Mutating a minibinder against hypoxanthine phosphoribosyltransferase

A tyrosine on an exposed helix is the landmark of this site on hypoxanthine phosphoribosyltransferase, an enzyme of purine salvage. Near that helix lie a beta strand and a loop of mostly polar residues.

The target sequence: MTLRVLIQAADVSRRVEQLAAEIADDFTGTAPVVIGILNGAAPFMMELLRCLPEAMTHQVFYDFVDATSYRGTESTGAVELTRPLTLSVTGRHVLVVDGIVDTGRTLAAVLEYVNQLKPARVSTCTLLDKFARRQVEVPIDYRGFEIDDLFVVGYGMDLDGRFRGFRHIAVIDSPAA

The starting minibinder, 63 residues long: GEKLTPETQILPFKVAHPDPDDELNTVYVVAHITRDEDGNNVSFRAEFYRDASIDAVRRRLAQ

The two are predicted to dock like this:
């Protein structure tokens, strides 16, 4: 197993600050609910929220969902939400945050779950976008970096639970080992 | 005990990279929802099918 840096820590930090500024421009005054998709989104979402203007801190609410992906017997995939929201999103402006989007299945499932709760608006944010891996079209309203079809760890992304705490994004050449 | 109400919804999504020579260009998302007596979602599970029609998905689910 070999790790190489794909995106330096300073570049990730700078991009998260830029995303926070974009989100602030669009969400100021809306009292949004920001929803992270556990576990991978957690470091990204926490830094994103901490980069928002201080004037917004009493306006922003957050919660998490826990989503598990697995293979179905006749389906191309399945996603189960194992931790539902604890906050009401009805009539709210919602921002769904993920660490990485590849096939789009997890994000599509979370979007449908949120839409069933009748929010006023739903937007999406991801730190990493593996667009070439996409199977299901999903909206990405705020994108950190588009990356190639590489196995990455760091900044919330893991291999067997490891490396989530890297401040950078690294590529693993042999993840199955 | 508490009564739980199951609900299934089938929603079409676009395939992200459509092939003009392939008739299977829709992904059907089958959302299985369980609600409590107050209408709160207790569980949510989505299955993804690349099928020719909503009727094909319904036949698969009826098995």
């Amino acid at each position: 197993m070999t790790l190489r840096v794909l995106i330096q820590a300073a570049d990730v930090s700078r991009r998260v600050e830029q995303l926070a500024a974009e989100i602030a421009d669009d969400f100021t005054g809306t009292a949004p609910v920001v929803i992270g998709i556990l576990n991978g989104a957690a470091p990204f979402m926490m830094e994103l929220l901490r980069c928002l203007p201080e004037a917004m801190t009493h306006q922003v609410f957050y919660d998490f969902v826990d989503a598990t992906s697995y293979r179905g017997t006749e389906s191309t995939g399945a996603v189960e939400l194992t931790r539902p929201l604890t906050l009401s999103v009805t009539g709210r402006h919602v921002l769904v945050v993920d660490g990485i989007v590849d096939t789009g299945r997890t994000l599509a499932a979370v979007l449908e779950y949120v839409n069933q709760l009748k929010p006023a608006r739903v937007s999406t944010c991801t730190l990493l976008d593996k667009f070439a891996r996409r199977q299901v079209e999903v909206p990405i309203d705020y994108r950190g970096f588009e990356i190639d079809d590489l196995f990455v760890v760091g900044y919330g992304m893991d291999l067997d639970g490891r490396f989530r705490g890297f401040r950078h994004i690294a590529v693993i050449d042999s993840p199955a080992a | 005990g508490e009564k739980l109400t199951p609900e299934t919804q089938i929603l079409p999504f676009k395939v992200a990279h459509p092939d003009p020579d392939d008739e299977l260009n829709t992904v059907y998302v089958v959302a299985h929802i369980t609600r409590d007596e107050d209408g709160n979602n207790v569980s949510f599970r989505a299955e993804f099918y690349r099928d020719a029609s909503i009727d094909a998905v319904r036949r698969r689910l009826a098995q």

All structures and effects described here were computed, and none was measured in an experiment.

In the starting model, the binder's third strand paired with the target strand running from Thr76 to Leu81. Its first strand and the loop after it followed the target from the helix to the loop at Arg134 to Glu137. Each step made one mutation in the binder and was compared with the baseline, the best design up to that point.

The first step, His17→Tyr, left predicted binding unchanged. In the loop after the binder's first strand, histidine had hydrogen-bonded to the backbone of target Phe131 and rested against Phe131 and Arg134. Tyrosine kept the hydrogen bond and the Arg134 contact but gave up the packing against Phe131, at no evident cost. The starting design remained the baseline.

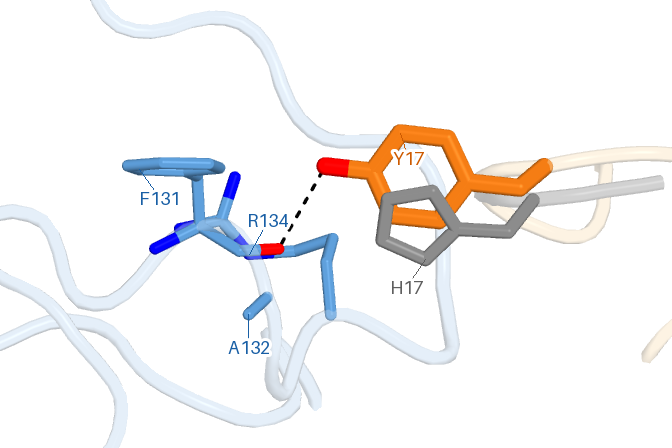
His17→Tyr beside target Phe131, Ala132 and Arg134, with the old side chain in gray, the new one in orange and target residues in blue. Each close-up shows one of several predicted models, with close polar atoms joined by dashes; the text follows the consensus of the predictions, so the two can differ.

With Val29→Leu, in the second strand, predicted affinity rose. Valine had made no consistent contact with the target, whereas leucine, one carbon longer, reached Ala108 on the target helix. An alanine leaves room above a helix surface, and covering it with a nonpolar side chain probably accounted for the gain. Elsewhere, packing was lost between binder Asn41 and target Tyr113, and between binder Arg60 and target Glu74. Leu29 was carried forward.

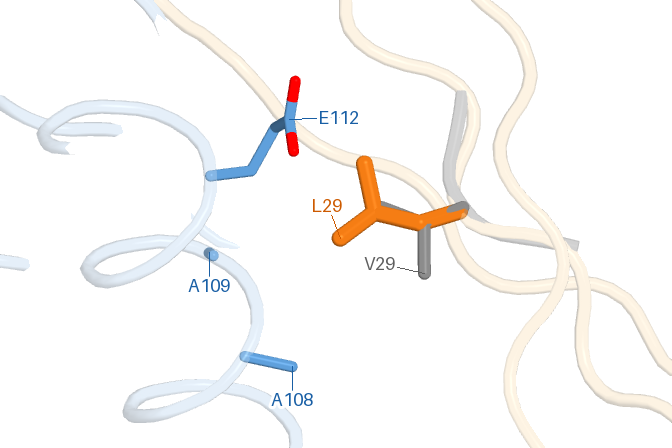
Val29→Leu with target Ala108, Ala109 and Glu112.

Val15→Asn ranked worse and was dropped. This loop valine had only grazed target Gln135 and Glu137, and asparagine kept just a faint contact with Gln135, while binder Asn41 settled back against target Tyr113. Such small shifts hardly explain the result. Asparagine may have favored a different backbone shape between binder Lys14 and Ala16, both of which made main-chain hydrogen bonds to the target.

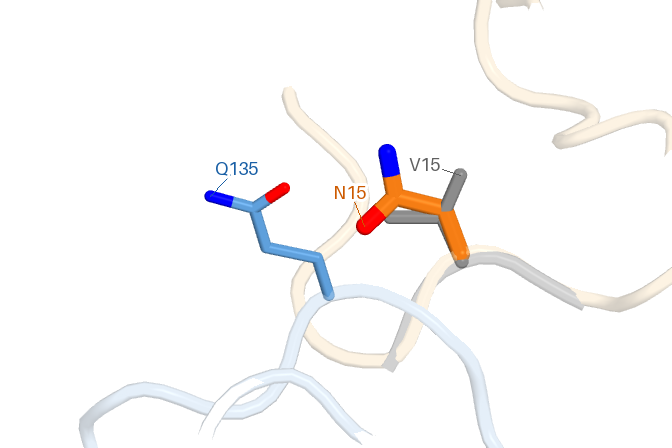
Val15→Asn next to target Gln135.

In the third strand, Arg45→Asn was predicted to be severely damaging, and arginine stayed. Both side chains lay against target Glu80, and the variant even added contacts from binder Leu29 to target Glu112 and from binder Asn41 to target Tyr113, so the contacts gave no reason for the loss. One possibility is that asparagine, a short polar residue and a poor strand former, unsettled the segment that paired with the target.

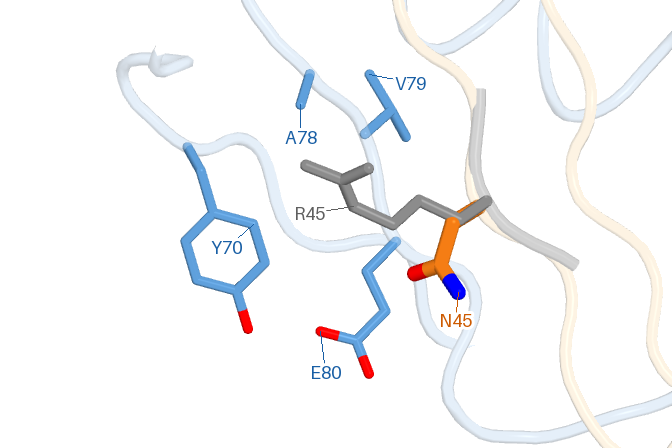
Arg45→Asn with target Tyr70, Ala78, Val79 and Glu80.

Arg45→Leu, at the same position, was predicted to be tolerated. Leucine leaned on target Glu80 as arginine had, which suggested that a positive charge was dispensable despite the acidic neighbor. Unlike asparagine, leucine and arginine both offer a stretch of hydrocarbon and sit reasonably well in a strand. With nothing gained, the baseline kept Arg45.

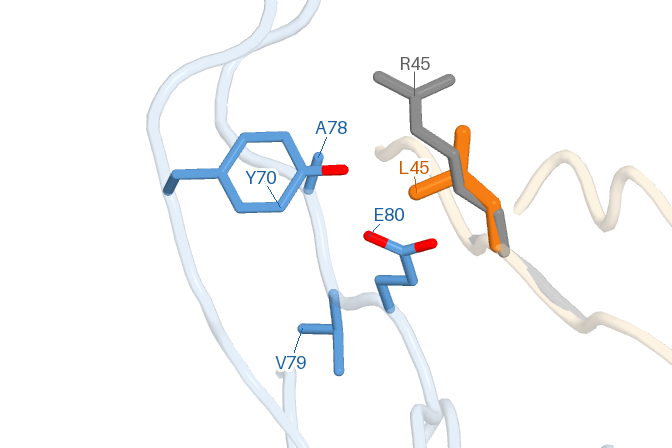
Arg45→Leu with target Tyr70 and the strand from Ala78 to Glu80.

Further along the third strand, Phe48→Trp reduced predicted binding. Phenylalanine had nestled among target Arg105, Ala108 and Val136, with its backbone hydrogen-bonded to Thr76 and Gly77. Tryptophan preserved all this and added packing against Gly77, but binder Leu29 shifted from target Ala108 to Ala109. The larger ring may have crowded a space that the two binder residues shared. Phe48 was retained.

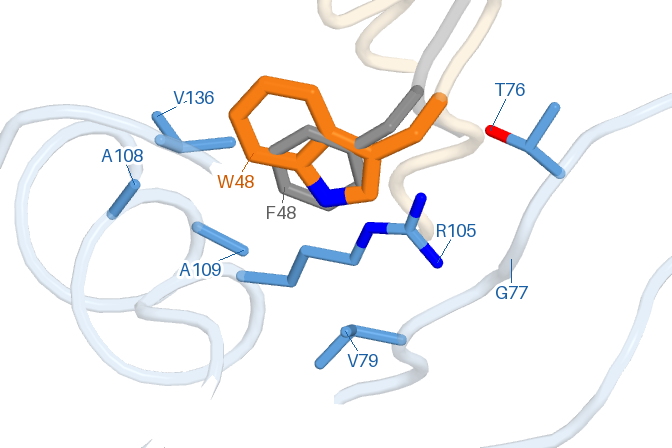
Phe48→Trp among target Thr76, Gly77, Val79, Arg105, Ala108, Ala109 and Val136.

His17→Tyr came up again, now on the Leu29 baseline, and predicted affinity fell. Tyrosine reproduced the histidine's hydrogen bond to the backbone of target Phe131 and its packing against Phe131 and Arg134, leaving the drop unexplained by contacts. The bulkier ring had offered no predicted advantage in either background, and His17 stayed.

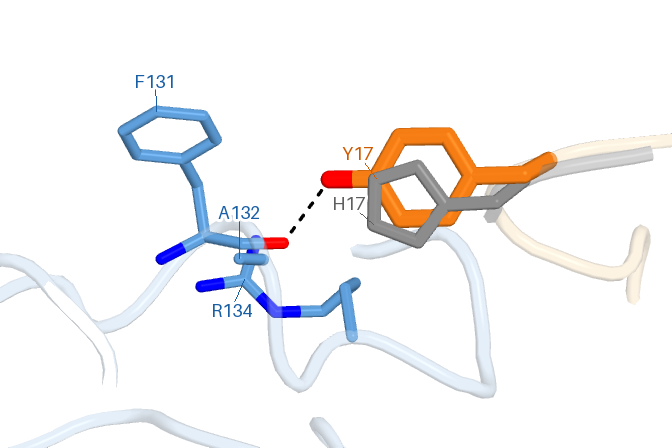
His17→Tyr near target Phe131, Ala132 and Arg134.

Phe13→His, in the first strand, improved predicted binding and joined the baseline. Phenylalanine had been touching target Ala108 and Val136, while histidine touched only Val136, so added packing was not the explanation. A smaller, more polar ring may have suited a position near the charged target Glu137, or left more room for binder Leu29, but no new hydrogen bond to the target appeared.

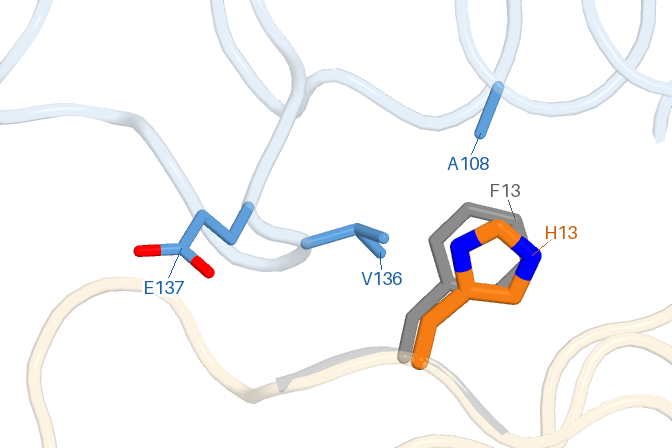
Phe13→His with target Ala108, Val136 and Glu137.

Next door, Lys14→Arg made no appreciable difference to predicted binding and was not kept. Either residue lay along target Glu137 and shared a main-chain hydrogen bond with it. Exchanging one long, positive side chain for another left that backbone pairing intact.

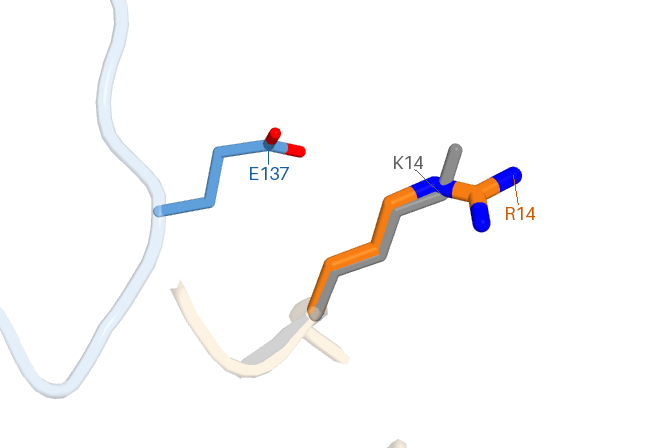
Lys14→Arg beside target Glu137.

Leu11→Asn, also in the first strand, ranked level with the baseline. Leucine had rested on target Glu112, and asparagine held that contact while adding a hydrogen bond to it. A bond between surface polar groups often only replaces bonds to water, which may be why it brought no net benefit. Leu11 remained.

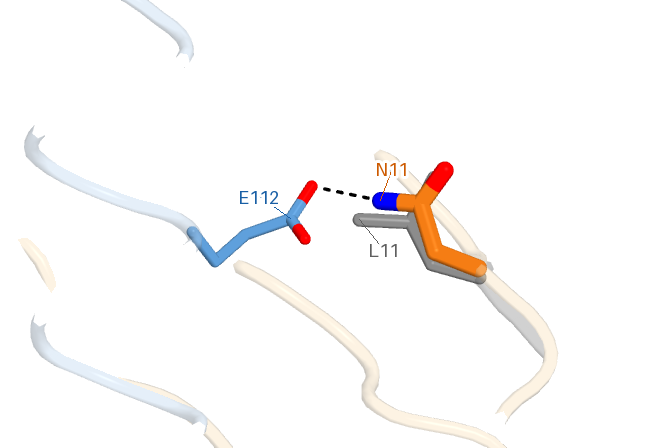
Leu11→Asn beside target Glu112.

Asn41→Ile, in the loop leading into the third strand, was predicted to be advantageous. Asparagine had only brushed target Tyr113 and Gln116 in this baseline, whereas isoleucine packed against both. Its branched hydrocarbon was probably a better partner for the tyrosine ring and the methylene groups of glutamine than a polar amide had been. Ile41 was carried forward alongside His13 and Leu29.

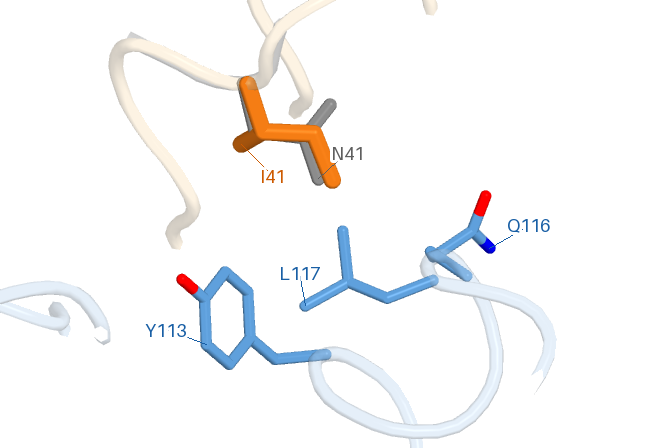
Asn41→Ile with target Tyr113, Gln116 and Leu117.

After Phe44→Asn, predicted affinity fell sharply, and the mutation was discarded. From the third strand, phenylalanine had made a main-chain hydrogen bond with target Leu81 and set its ring among Leu81, Ala109, Glu112 and Tyr113, bridging the target's strand and helix. The variant could not be placed reliably on the target, so its contacts are unknown. Most likely a small amide could not replace that much nonpolar surface, and it may also have weakened the binder's strand.

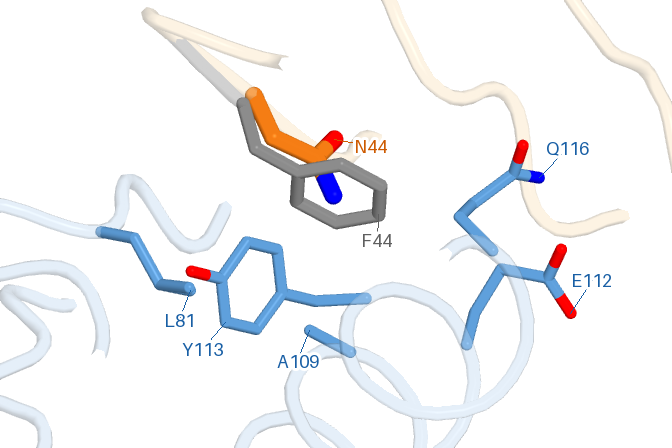
Phe44→Asn, with the variant superimposed on the earlier design's pose, among target Leu81, Ala109, Glu112, Tyr113 and Gln116.

Arg45→Met was expected neither to help nor to hurt, so arginine again stayed. Methionine took over the same packing against target Glu80. As with leucine, the result suggested that some aliphatic length and compatibility with a strand mattered more here than charge.

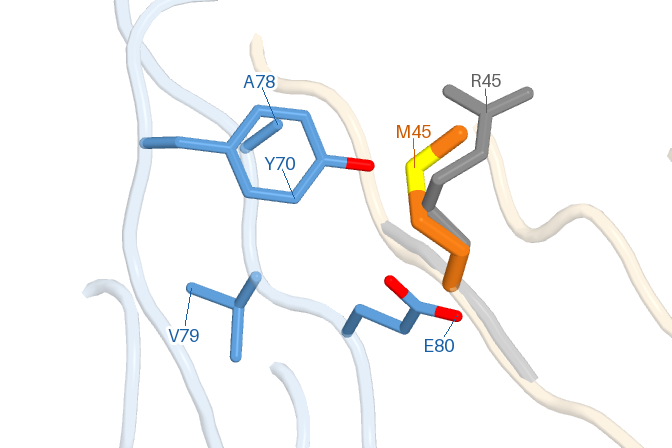
Arg45→Met near target Tyr70, Ala78, Val79 and Glu80.

With Val15→Leu, predicted binding was unchanged, and valine was kept. Both residues merely skimmed target Gln135 and Glu137. Since leucine was tolerated where asparagine had ranked worse, a nonpolar residue here may have served the binder's own loop structure more than the interface.

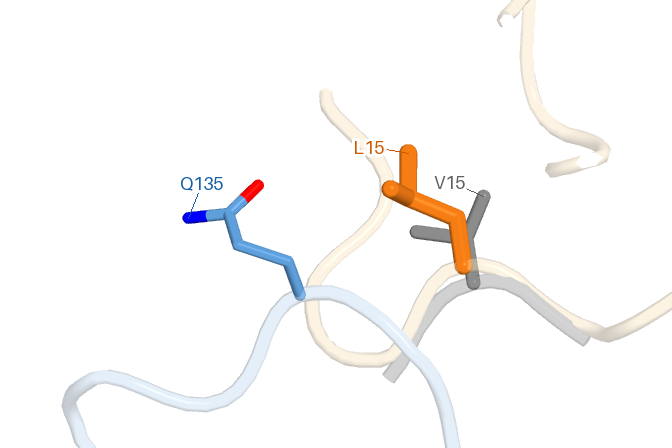
Val15→Leu next to target Gln135.

Ala16→Tyr, in the same loop, was expected to hurt and was not adopted. Alanine had fitted against target Arg134 and Gln135, with a main-chain hydrogen bond to Gln135. Tyrosine maintained these and reached Glu137 as well, but binder Val27 lost its contact with target Val136. Making room for the ring may have eased the neighboring sheet away from the target, trading a nonpolar contact for a less useful one.

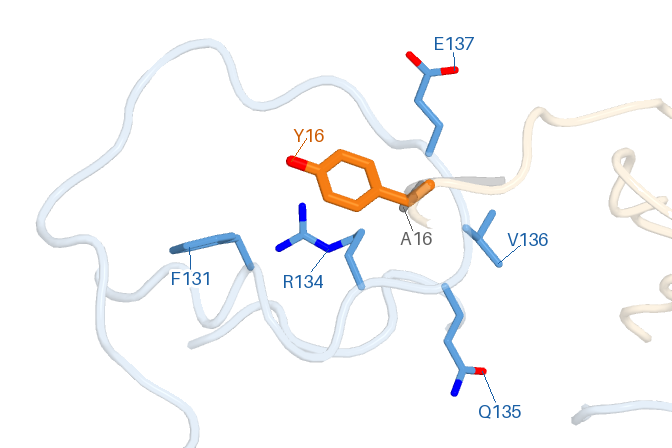
Ala16→Tyr with target Phe131 and the loop from Arg134 to Glu137.

Lys14→Arg, repeated on the baseline containing Ile41, again ranked about the same. This time arginine formed a salt bridge with target Glu137, on top of the packing and backbone hydrogen bond that lysine had made. Exposed salt bridges often yield little once lost hydration and side-chain freedom are paid for, which may have been the case here. Lys14 stayed.

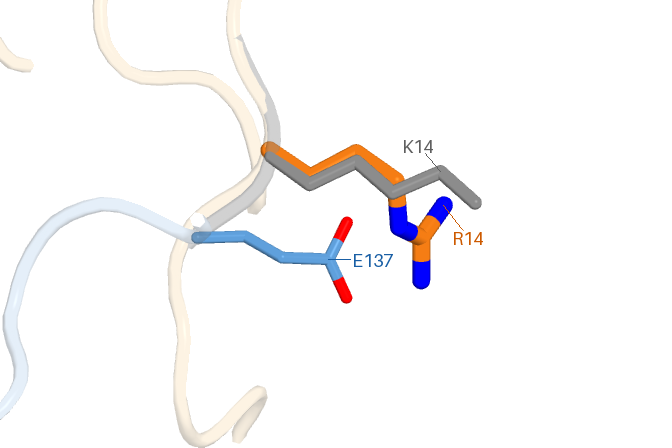
Lys14→Arg alongside target Glu137.

The best design overall carried Phe13→His + Val29→Leu + Asn41→Ile. It ranked far better than the start, and its interface was predicted with confidence.

Its sequence: GEKLTPETQILPHKVAHPDPDDELNTVYLVAHITRDEDGNIVSFRAEFYRDASIDAVRRRLAQ

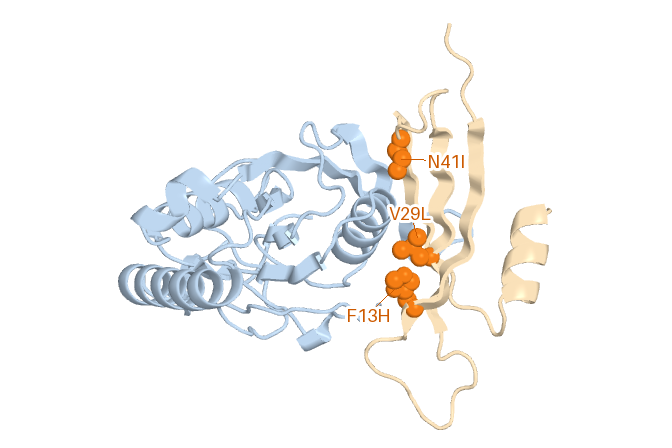
The whole final complex, with the target in pale blue, the binder in pale orange and the side chains that differ from the start as orange spheres.

Taken together, the predictions favor a binder that pairs its backbone with the target in two places. Binder residues 44, 46 and 48 ran along the target strand from Thr76 to Leu81, while binder residues 14 and 16 bonded to target Glu137 and Gln135. On that frame, they favor nonpolar cover for the target helix: phenylalanine at binder position 44 between strand and helix, phenylalanine at 48 near Arg105, leucine at 29 to reach Ala108, and isoleucine at 41 against Tyr113 and Gln116. Facing the target loop, they favor modest size, with histidine at binder positions 13 and 17, alanine at 16, and valine or leucine at 15. Position 45 accepted arginine, leucine or methionine.

The predictions argue against asparagine at binder positions 44 and 45 above all, and also at 15, and against larger side chains such as tyrosine at 16 or 17 and tryptophan at 48. An extra hydrogen bond to target Glu112 or salt bridge to target Glu137 was tolerated but brought no predicted gain in affinity.